Engineer: The target is Activator of Hsp90 ATPase homologue 1/2-like C-terminal domain-containing protein.

Target sequence: MELHQDIVRREVVLDADLDTAWSALASADGLQTWLAESVDVEIAPGAKGTITDHDGVVRDATVEEVVPGRRVALRWAASGHEPTVVDLTLEPLGDDRTRLVVVEVPAAVVHAVSTQLVIAGTSAFRGPALVAA

Starting nanobody, numbered sequentially along the chain: QVQLVESGGGLVQPGRSLRLSCAASGYTFGFFRSAWYRQAPGKQRELVASIWPFDTINYADSVKGRFTISRDNGKNTVYLQMNSLKPEDTAVYYCNVGGNRYWGQGTQVTVSS

Structure prediction before any mutation:
Amino acid sequence: MELHQDIVRREVVLDADLDTAWSALASADGLQTWLAESVDVEIAPGAKGTITDHDGVVRDATVEEVVPGRRVALRWAASGHEPTVVDLTLEPLGDDRTRLVVVEVPAAVVHAVSTQLVIAGTSAFRGPALVAA
Amino acid sequence: QVQLVESGGGLVQPGRSLRLSCAASGYTFGFFRSAWYRQAPGKQRELVASIWPFDTINYADSVKGRFTISRDNGKNTVYLQMNSLKPEDTAVYYCNVGGNRYWGQGTQVTVSS
């Protein structure tokens, strides 16, 4: 069963090499330039904190995985809402370009699947750690 | 290094329109949060409008329905279309990219009879 209504996939090609693109994911400061109004969590596995979006909504966040130069996975929830897992993945394209893929899925979907998450037309299959555990 | 250049300000009569542009050099706007702020003499700088990656948009209540933020990633340019201008919109308007990282030098908008 595909969970299209509950899965969000976005991508963008950055005019940046992989190291430069990684700086946008690797720190709270980097994420604050594009993802959220404020990021108060260290980007390290297991770190806990908060992320505040553009509307002032505060999400409790846990960094679930960091693969340097490639991937950050976050688990987050706003008060009164079910948690989601957000997978931020970089794909080098050559010629000083990098693709950023953002996939957001309900955390319940991740727990219900014992194998790698397969999302139609997305890179979630290329990011098996999102499904791990 | 990102450089931001605002243009399109000026003196106009109430009820008229202006379009502000903010051209960036060296980096794609479509990824960063971009915003317009304004500051009237003796007042604190205030957010007017913001546009985020994947096109989430916010407006200050005072401009909602009259102003429109947009961007053209092919030109690395963010726009502010300002319709139905009022004397209270008089301010220096600043382009902002990447949260607190990059600011333009500002363009004056004066709305006066």
């Amino acid at each position: 069963m595909e969970l299209h209504q509950d899965i969000v996939r976005r991508e963008v090609v950055l005019d940046a090499d992989l190291d430069t693109a990684w700086s946008a994911l690797a720190s709270a400061d980097g994420l604050q330039t594009w993802l959220a109004e404020s990021v108060d969590v260290e980007i390290a596995p297991g770190a806990k904190g908060t992320i505040t979006d553009h509307d002032g909504v505060v999400r409790d966040a846990t960094v679930e995985e960091v693969v340097p130069g490639r991937r950050v996975a976050l688990r987050w929830a706003a008060s009164g809402h079910e948690p989601t897992v957000v997978d931020l993945t970089l794909e080098p394209l050559g010629d000083d370009r990098t693709r950023l893929v953002v996939v957001e899925v309900p955390a319940a979907v991740v727990h219900a699947v014992s194998t790698q998450l397969v999302i139609a037309g997305t890179s979630a299959f290329r990011g098996p750690a999102l499904v791990a555990a | 290094q990102v450089q931001l250049v605002e243009s399109g300000g000026g003196l106009v009569q109430p009820g008229r329109s202006l379009r502000l542009s903010c051209a960036a050099s060296g980096y794609t706007f479509g990824f960063f949060r971009s915003a317009w702020y304004r500051q009237a003499p003796g007042k604190q700088r205030e957010l007017v409008a913001s546009i985020w990656p994947f096109d989430t948009i916010n407006y200050a209540d005072s401009v909602k329905g009259r102003f429109t933020i947009s961007r053209d990633n092919g030109k690395n340019t963010v726009y502010l279309q300002m319709n139905s201008l009022k004397p209270e919109d008089t301010a220096v308007y600043y382009c902002n990219v990447g949260g607190n990282r990059y600011w333009g030098q500002g363009t004056q908008v004066t709305v006066s009879s």

Analyst: Every structure and binding outcome here is a prediction from modeled complexes, not a measurement.

Engineer: How does the variant with binder tryptophan 52 to isoleucine bind compared with the starting design?

Analyst: It is predicted to bind far more weakly. In CDR2, Trp52 lies against target Trp34, Leu35, Ala36, Glu37 and His54. Isoleucine probably cannot cover that surface, and no reliable pose emerges.

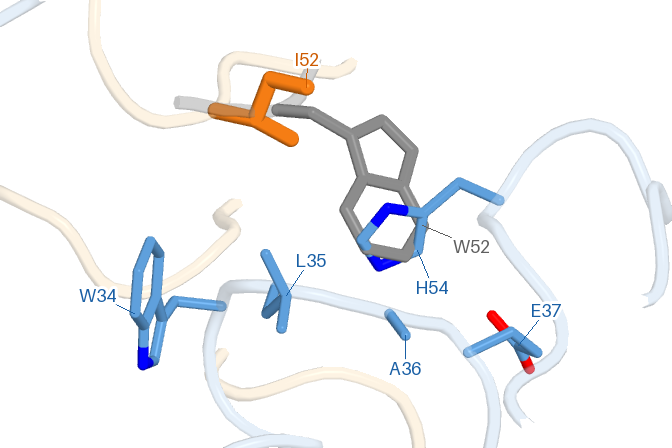
Tryptophan 52 to isoleucine near target Trp34, Glu37 and His54, with the old side chain gray, the new one orange and target residues blue. Each close-up shows one of several predicted models, with close polar atoms joined by dashes; the discussion ignores those that don't recur across predictions.

Engineer: Would threonine 28 to tyrosine, proline 53 to isoleucine and phenylalanine 54 to asparagine be worth keeping together?

Analyst: No, predicted binding falls sharply. Thr28 grazes target Asp15, Pro53 rests on target Trp34, and Phe54 on target Arg10. The variant has no dependable pose, and no single mutation can be blamed.

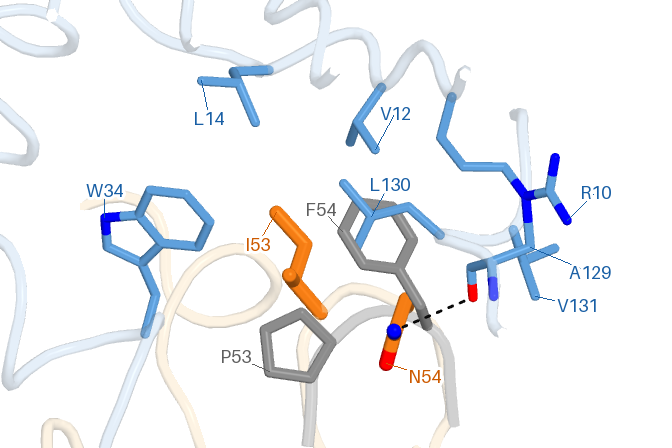
Phenylalanine 54 to asparagine and proline 53 to isoleucine near target Arg10, Val12 and Trp34.

Engineer: Is proline 53 to aspartate likely to hurt the interaction?

Analyst: Yes, severely in the prediction, with no settled pose. Aspartate puts a charge where proline meets target Trp34, a surface that probably prefers a nonpolar neighbor.

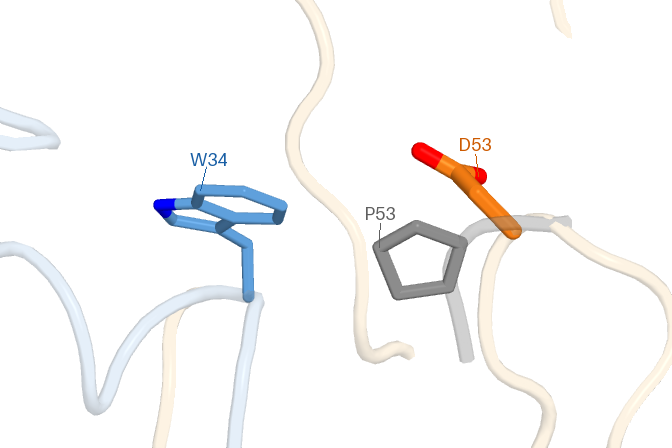
Proline 53 to aspartate, overlaid on the earlier pose beside target Trp34.

Engineer: How does phenylalanine 31 to proline compare?

Analyst: Modeled binding is much weaker, and the placement is uncertain. Phe31 in CDR1 fills a hydrophobic patch of target Val12, Leu14, Ala24, Trp34 and Leu100. Proline has less reach and may also distort the loop.

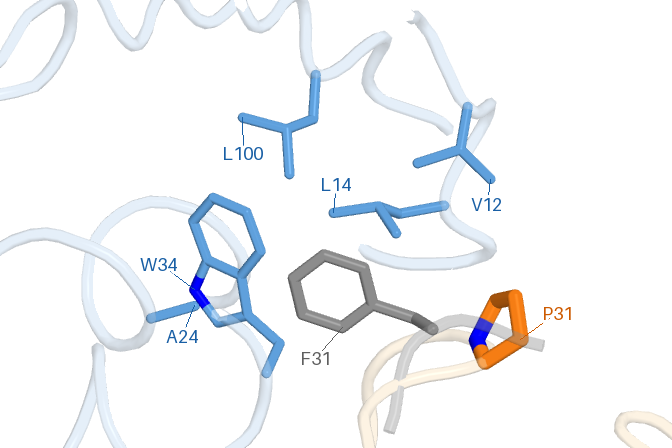
Phenylalanine 31 to proline near target Val12, Leu14, Trp34 and Leu100.

Engineer: Should we keep tryptophan 52 to tyrosine with glycine 98 to asparagine?

Analyst: No, predicted binding drops steeply, with no convincing pose. Tyrosine offers a smaller ring to target Trp34 and its neighbors, while asparagine adds bulk where CDR3 skims target Thr33. Either could be responsible.

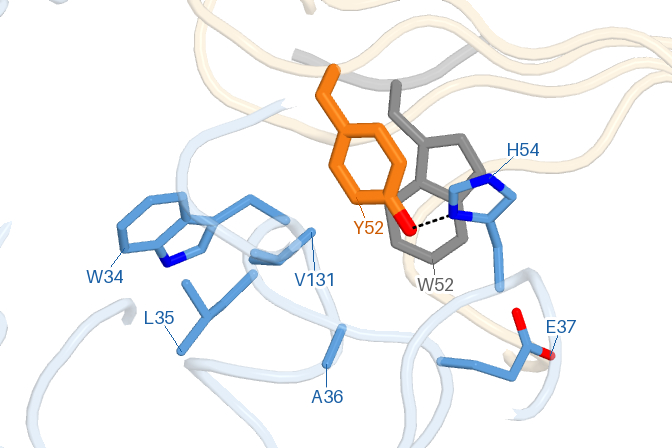
Tryptophan 52 to tyrosine near target Trp34, Glu37 and His54.

Engineer: Would phenylalanine 31 to leucine, phenylalanine 54 to leucine and arginine 101 to tryptophan hurt?

Analyst: Yes, a large loss is predicted. Two rings at the interface go, along with Arg101's salt bridge to target Asp29. No trustworthy pose remains, and the effects cannot be separated.

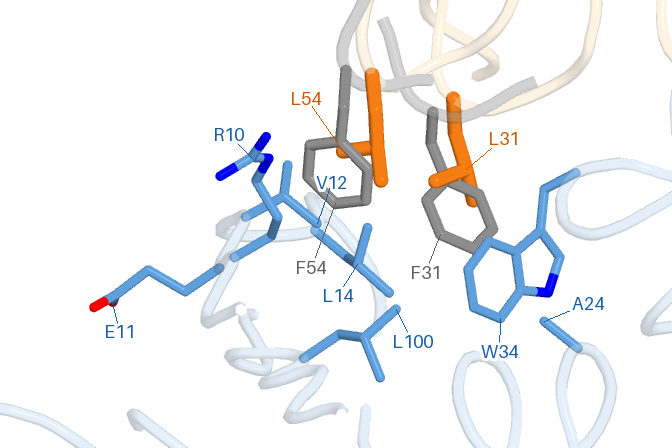
Phenylalanines 31 and 54 to leucine, overlaid on the earlier pose near target Arg10, Leu14 and Trp34.

Engineer: How does phenylalanine 54 to aspartate fare?

Analyst: It is predicted to bind far more weakly, without a clear pose. Aspartate might seem a natural partner for target Arg10, but the result suggests that a broad ring against that arginine matters more than an opposite charge.

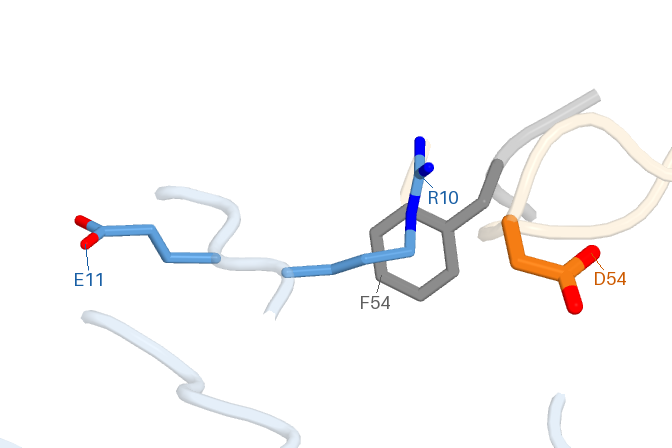
Phenylalanine 54 to aspartate near target Arg10 and Glu11.

Engineer: Are arginine 33 to leucine and arginine 101 to phenylalanine worth adopting?

Analyst: No, computed binding declines heavily, and the pose is unresolved. These arginines pair with target Glu37 and Asp29, respectively. Hydrophobic replacements cannot form those salt bridges, which may explain the loss.

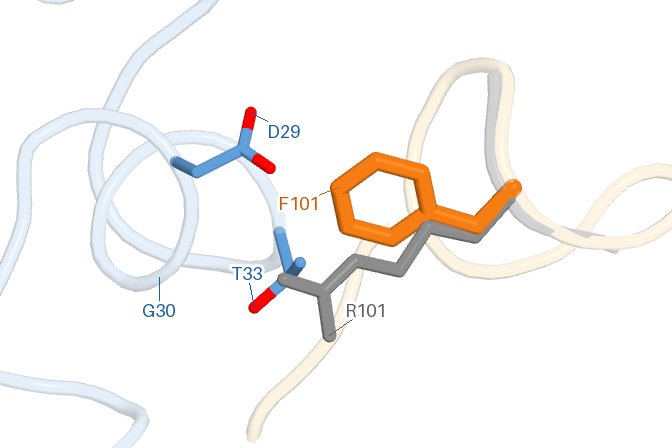
Arginine 101 to phenylalanine, overlaid on the earlier pose near target Asp29 and Thr33.

Engineer: Is there likely harm in phenylalanine 32 to tryptophan, phenylalanine 54 to valine and glycine 98 to tyrosine?

Analyst: Yes, the predicted harm is large. Positions 32 and 98 both grow beside target Thr33, while 54 loses its ring at target Arg10. Crowding or lost packing is plausible, but there is no firm pose to inspect.

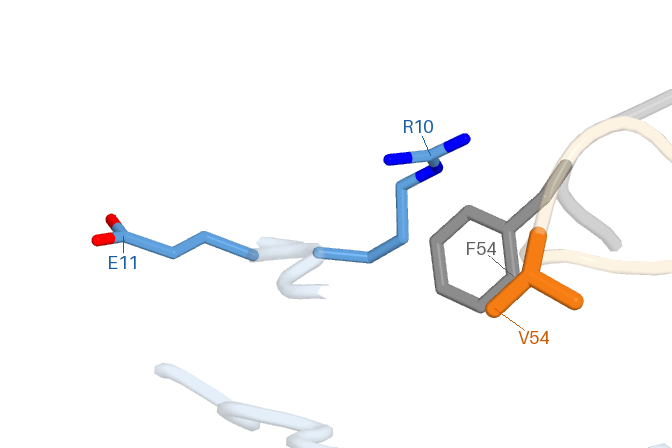
Phenylalanine 54 to valine near target Arg10 and Glu11.

Engineer: How does tryptophan 52 to threonine compare?

Analyst: Predicted binding is much weaker. Thr52 makes no lasting contact, binder Arg33 loses its bridge to target Glu37, and binder Thr56 leaves target His54. Arg33 now hydrogen-bonds to that histidine and binder Phe54 reaches target Trp34, apparently without compensating.

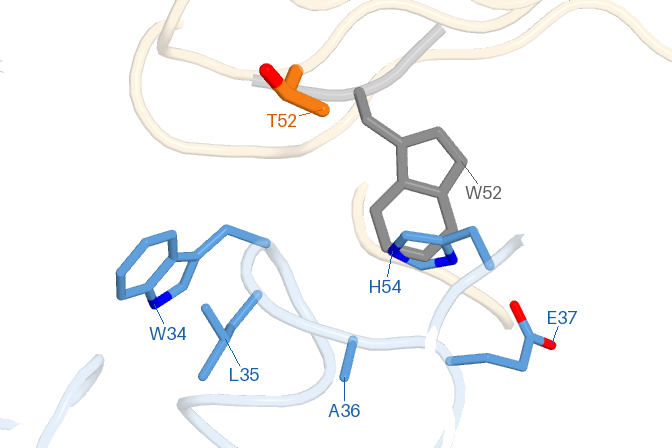
Tryptophan 52 to threonine near target Trp34, Glu37 and His54.

Engineer: Would arginine 33 to serine be worth keeping?

Analyst: No, modeled binding falls a long way, with no reliable pose. Serine could in principle keep the backbone hydrogen bond to target Thr33, so the long, charged side chain that reaches target Glu37 seems to matter.

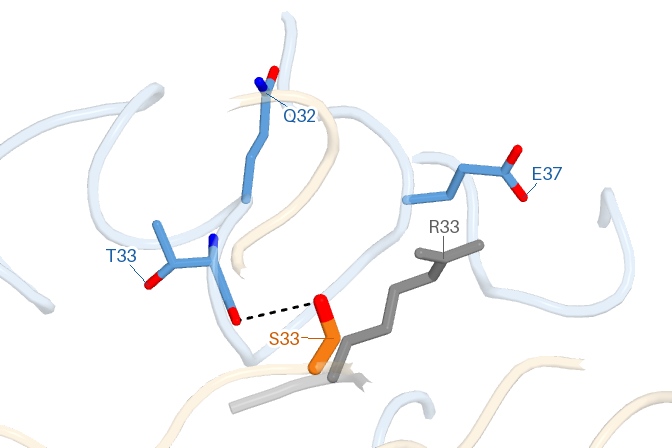
Arginine 33 to serine near target Gln32, Thr33 and Glu37.

Engineer: Is phenylalanine 54 to tryptophan likely to hurt?

Analyst: No, it is predicted to help. Phenylalanine contacts only target Arg10, whereas tryptophan also meets Glu11, Val12, Trp34 and Val102 and hydrogen-bonds to the Glu11 backbone. Its larger ring and NH donor seem well suited to this strand. This variant becomes the working design.

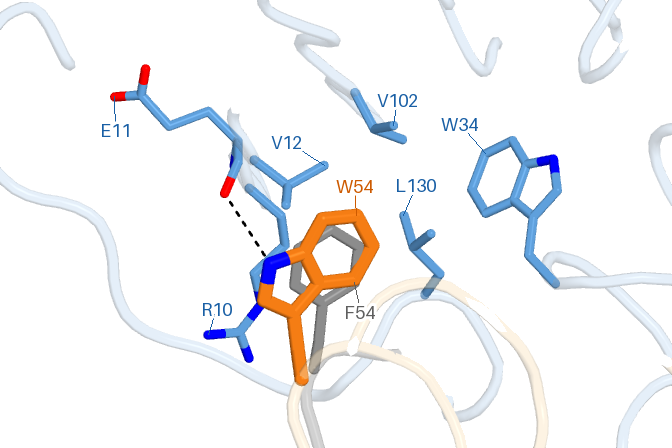
Phenylalanine 54 to tryptophan near target Arg10, Glu11, Val12, Trp34 and Val102.

Engineer: How does asparagine 58 to phenylalanine with arginine 101 to tyrosine compare with the working design?

Analyst: Predicted binding is about the same. Position 58 trades a hydrogen bond to the target His54 backbone for packing against target His54 and Asp55. Arg101 has no salt bridge in the working design, and tyrosine keeps its contact with target Thr33. Neither mutation is carried forward.

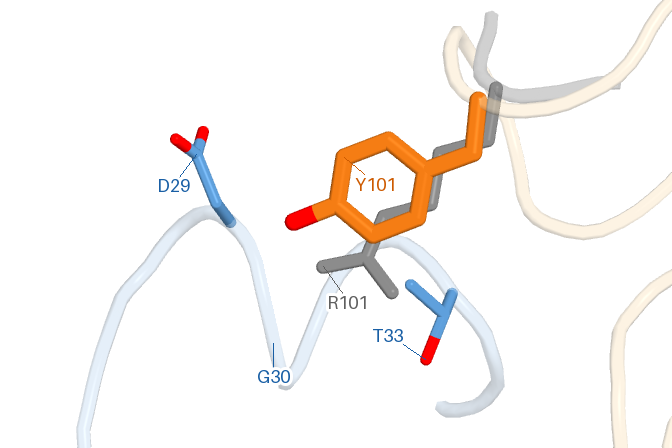
Arginine 101 to tyrosine near target Asp29 and Thr33.

Engineer: Should we adopt phenylalanine 31 to valine and threonine 56 to asparagine?

Analyst: No, a large decline is predicted. Val31 keeps target Val12 and Leu14 but loses Trp34 and Leu100, while Asn56 still touches target His54. That points tentatively to valine being too short, despite new contacts from binder Tyr27 to target Ala16 and Thr20.

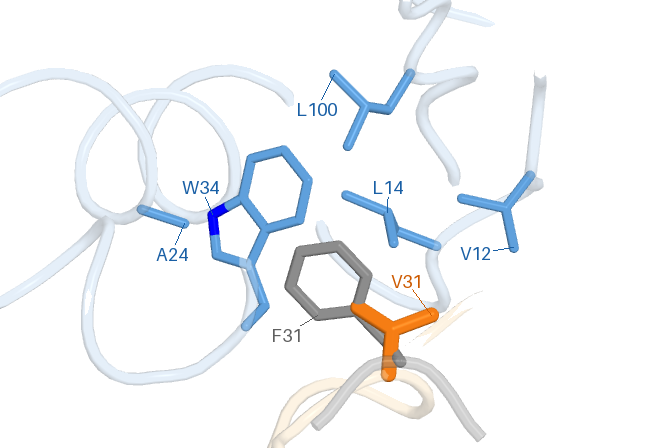
Phenylalanine 31 to valine near target Val12, Leu14, Trp34 and Leu100.

Engineer: Would threonine 28 to leucine, phenylalanine 31 to leucine and proline 53 to valine hurt?

Analyst: No, together they improve predicted binding and join the working design. Where threonine only brushes target Asp15, Leu28 packs against target Leu14 and Thr20. Leu31 gives up target Val12 but holds Leu14, Trp34 and Leu100, and Val53 stays on Trp34. Binder Tyr27 gains target Thr20, while Trp52 loses target Leu35 and Asn58 its hydrogen bond. Wider nonpolar coverage may explain the gain, but the credit belongs to the set.

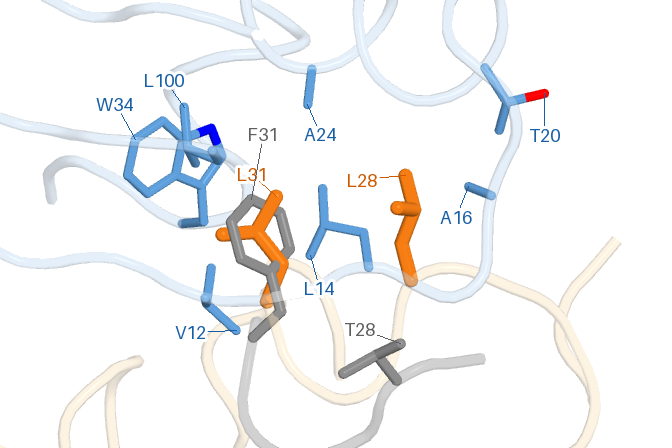
Phenylalanine 31 to leucine and threonine 28 to leucine near target Leu14, Thr20 and Trp34.

Engineer: How does the variant with phenylalanine 32 to methionine, glycine 98 to alanine and glycine 99 to aspartate bind?

Analyst: Far more weakly than the working design, by prediction. Met32 and Ala98 both contact target Thr33, and Asp99 grazes target His54, but the binder shifts. Its Arg33 loses the backbone bond to Thr33, Leu28 leaves target Thr20, and Leu31 leaves target Leu14. Replacing the glycines may crowd this area.

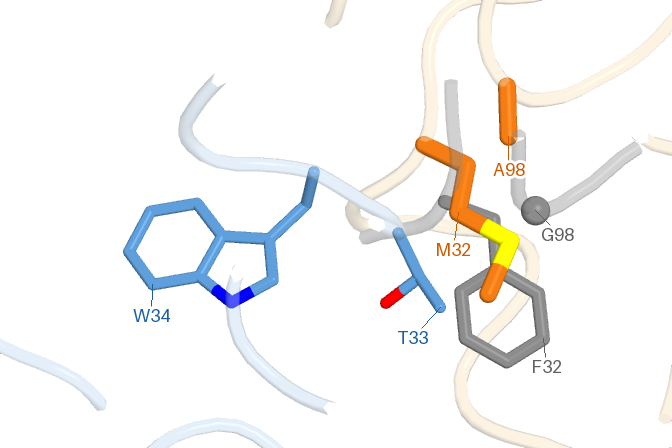
Phenylalanine 32 to methionine and glycine 98 to alanine near target Thr33 and Trp34.

Engineer: Are tyrosine 27 to glutamate and tryptophan 52 to asparagine worth keeping?

Analyst: Yes, predicted binding improves, and both enter the working design. Glu27 keeps the packing on target Thr20 and adds a hydrogen bond to it. Asn52 holds none of tryptophan's contacts. Binder Arg33 trades target Glu37 for His54, Leu28 loses target Leu14, and Val53 loses target Trp34. These contacts don't readily explain the gain, and neither mutation is tested alone. Perhaps the mutations already adopted make Trp52 dispensable.

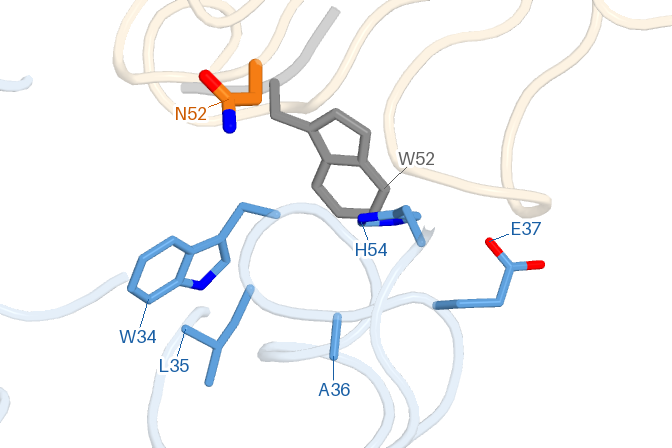
Tryptophan 52 to asparagine near target Trp34, Glu37 and His54.

Engineer: Are leucine 31 to valine, glycine 98 to arginine and arginine 101 to glycine likely to hurt?

Analyst: Yes, the predicted loss is large. Val31 still meets target Leu14 and Trp34. Arg98 packs on target Thr33, forms a salt bridge with Glu37, and hydrogen-bonds to the Gln32 and Glu37 backbones. However, Gly101 loses arginine's contacts with target Thr33 and the Asp29 backbone, and the pose moves. The new polar contacts apparently fail to offset the other changes.

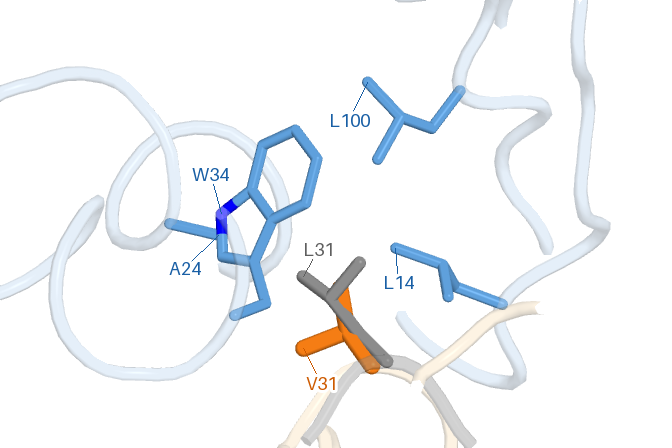
Leucine 31 to valine near target Leu14, Ala24 and Trp34.

Engineer: Which design is best overall?

Analyst: The one carrying Glu27, Leu28, Leu31, Asn52, Val53 and Trp54. It is predicted to bind far better than the start, with a confidently modeled interface.

Final sequence: QVQLVESGGGLVQPGRSLRLSCAASGELFGLFRSAWYRQAPGKQRELVASINVWDTINYADSVKGRFTISRDNGKNTVYLQMNSLKPEDTAVYYCNVGGNRYWGQGTQVTVSS

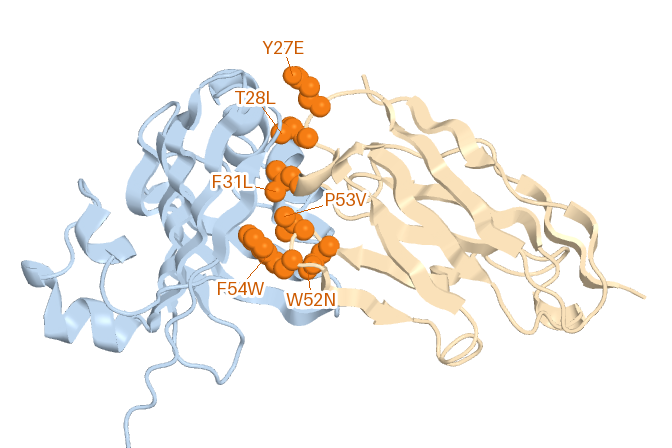
The final complex, with the target pale blue, the binder pale orange and side chains that differ from the start as orange spheres.

Engineer: What does this target want from a binder?

Analyst: The predictions favor tryptophan at binder position 54, against target Arg10, Glu11, Val12 and Val102, the only gain traced to a single mutation. They favor leucine or phenylalanine at 31 for target Leu14 and Trp34, and a compact nonpolar residue at 53. Glu27 and Leu28 cover target Thr20, though each arrives with other mutations.

Around target Thr33, the favored arrangement is Phe32, Arg33 with its backbone hydrogen bond, and arginine or possibly tyrosine at 101. The final interface needs neither original salt bridge, and Trp52 appears essential only in the starting context.

The predictions argue against aspartate at 53 or 54, proline at 31 and serine at 33. Valine at 31 and replacements for Gly98 also look unfavorable, although they appear only in combinations.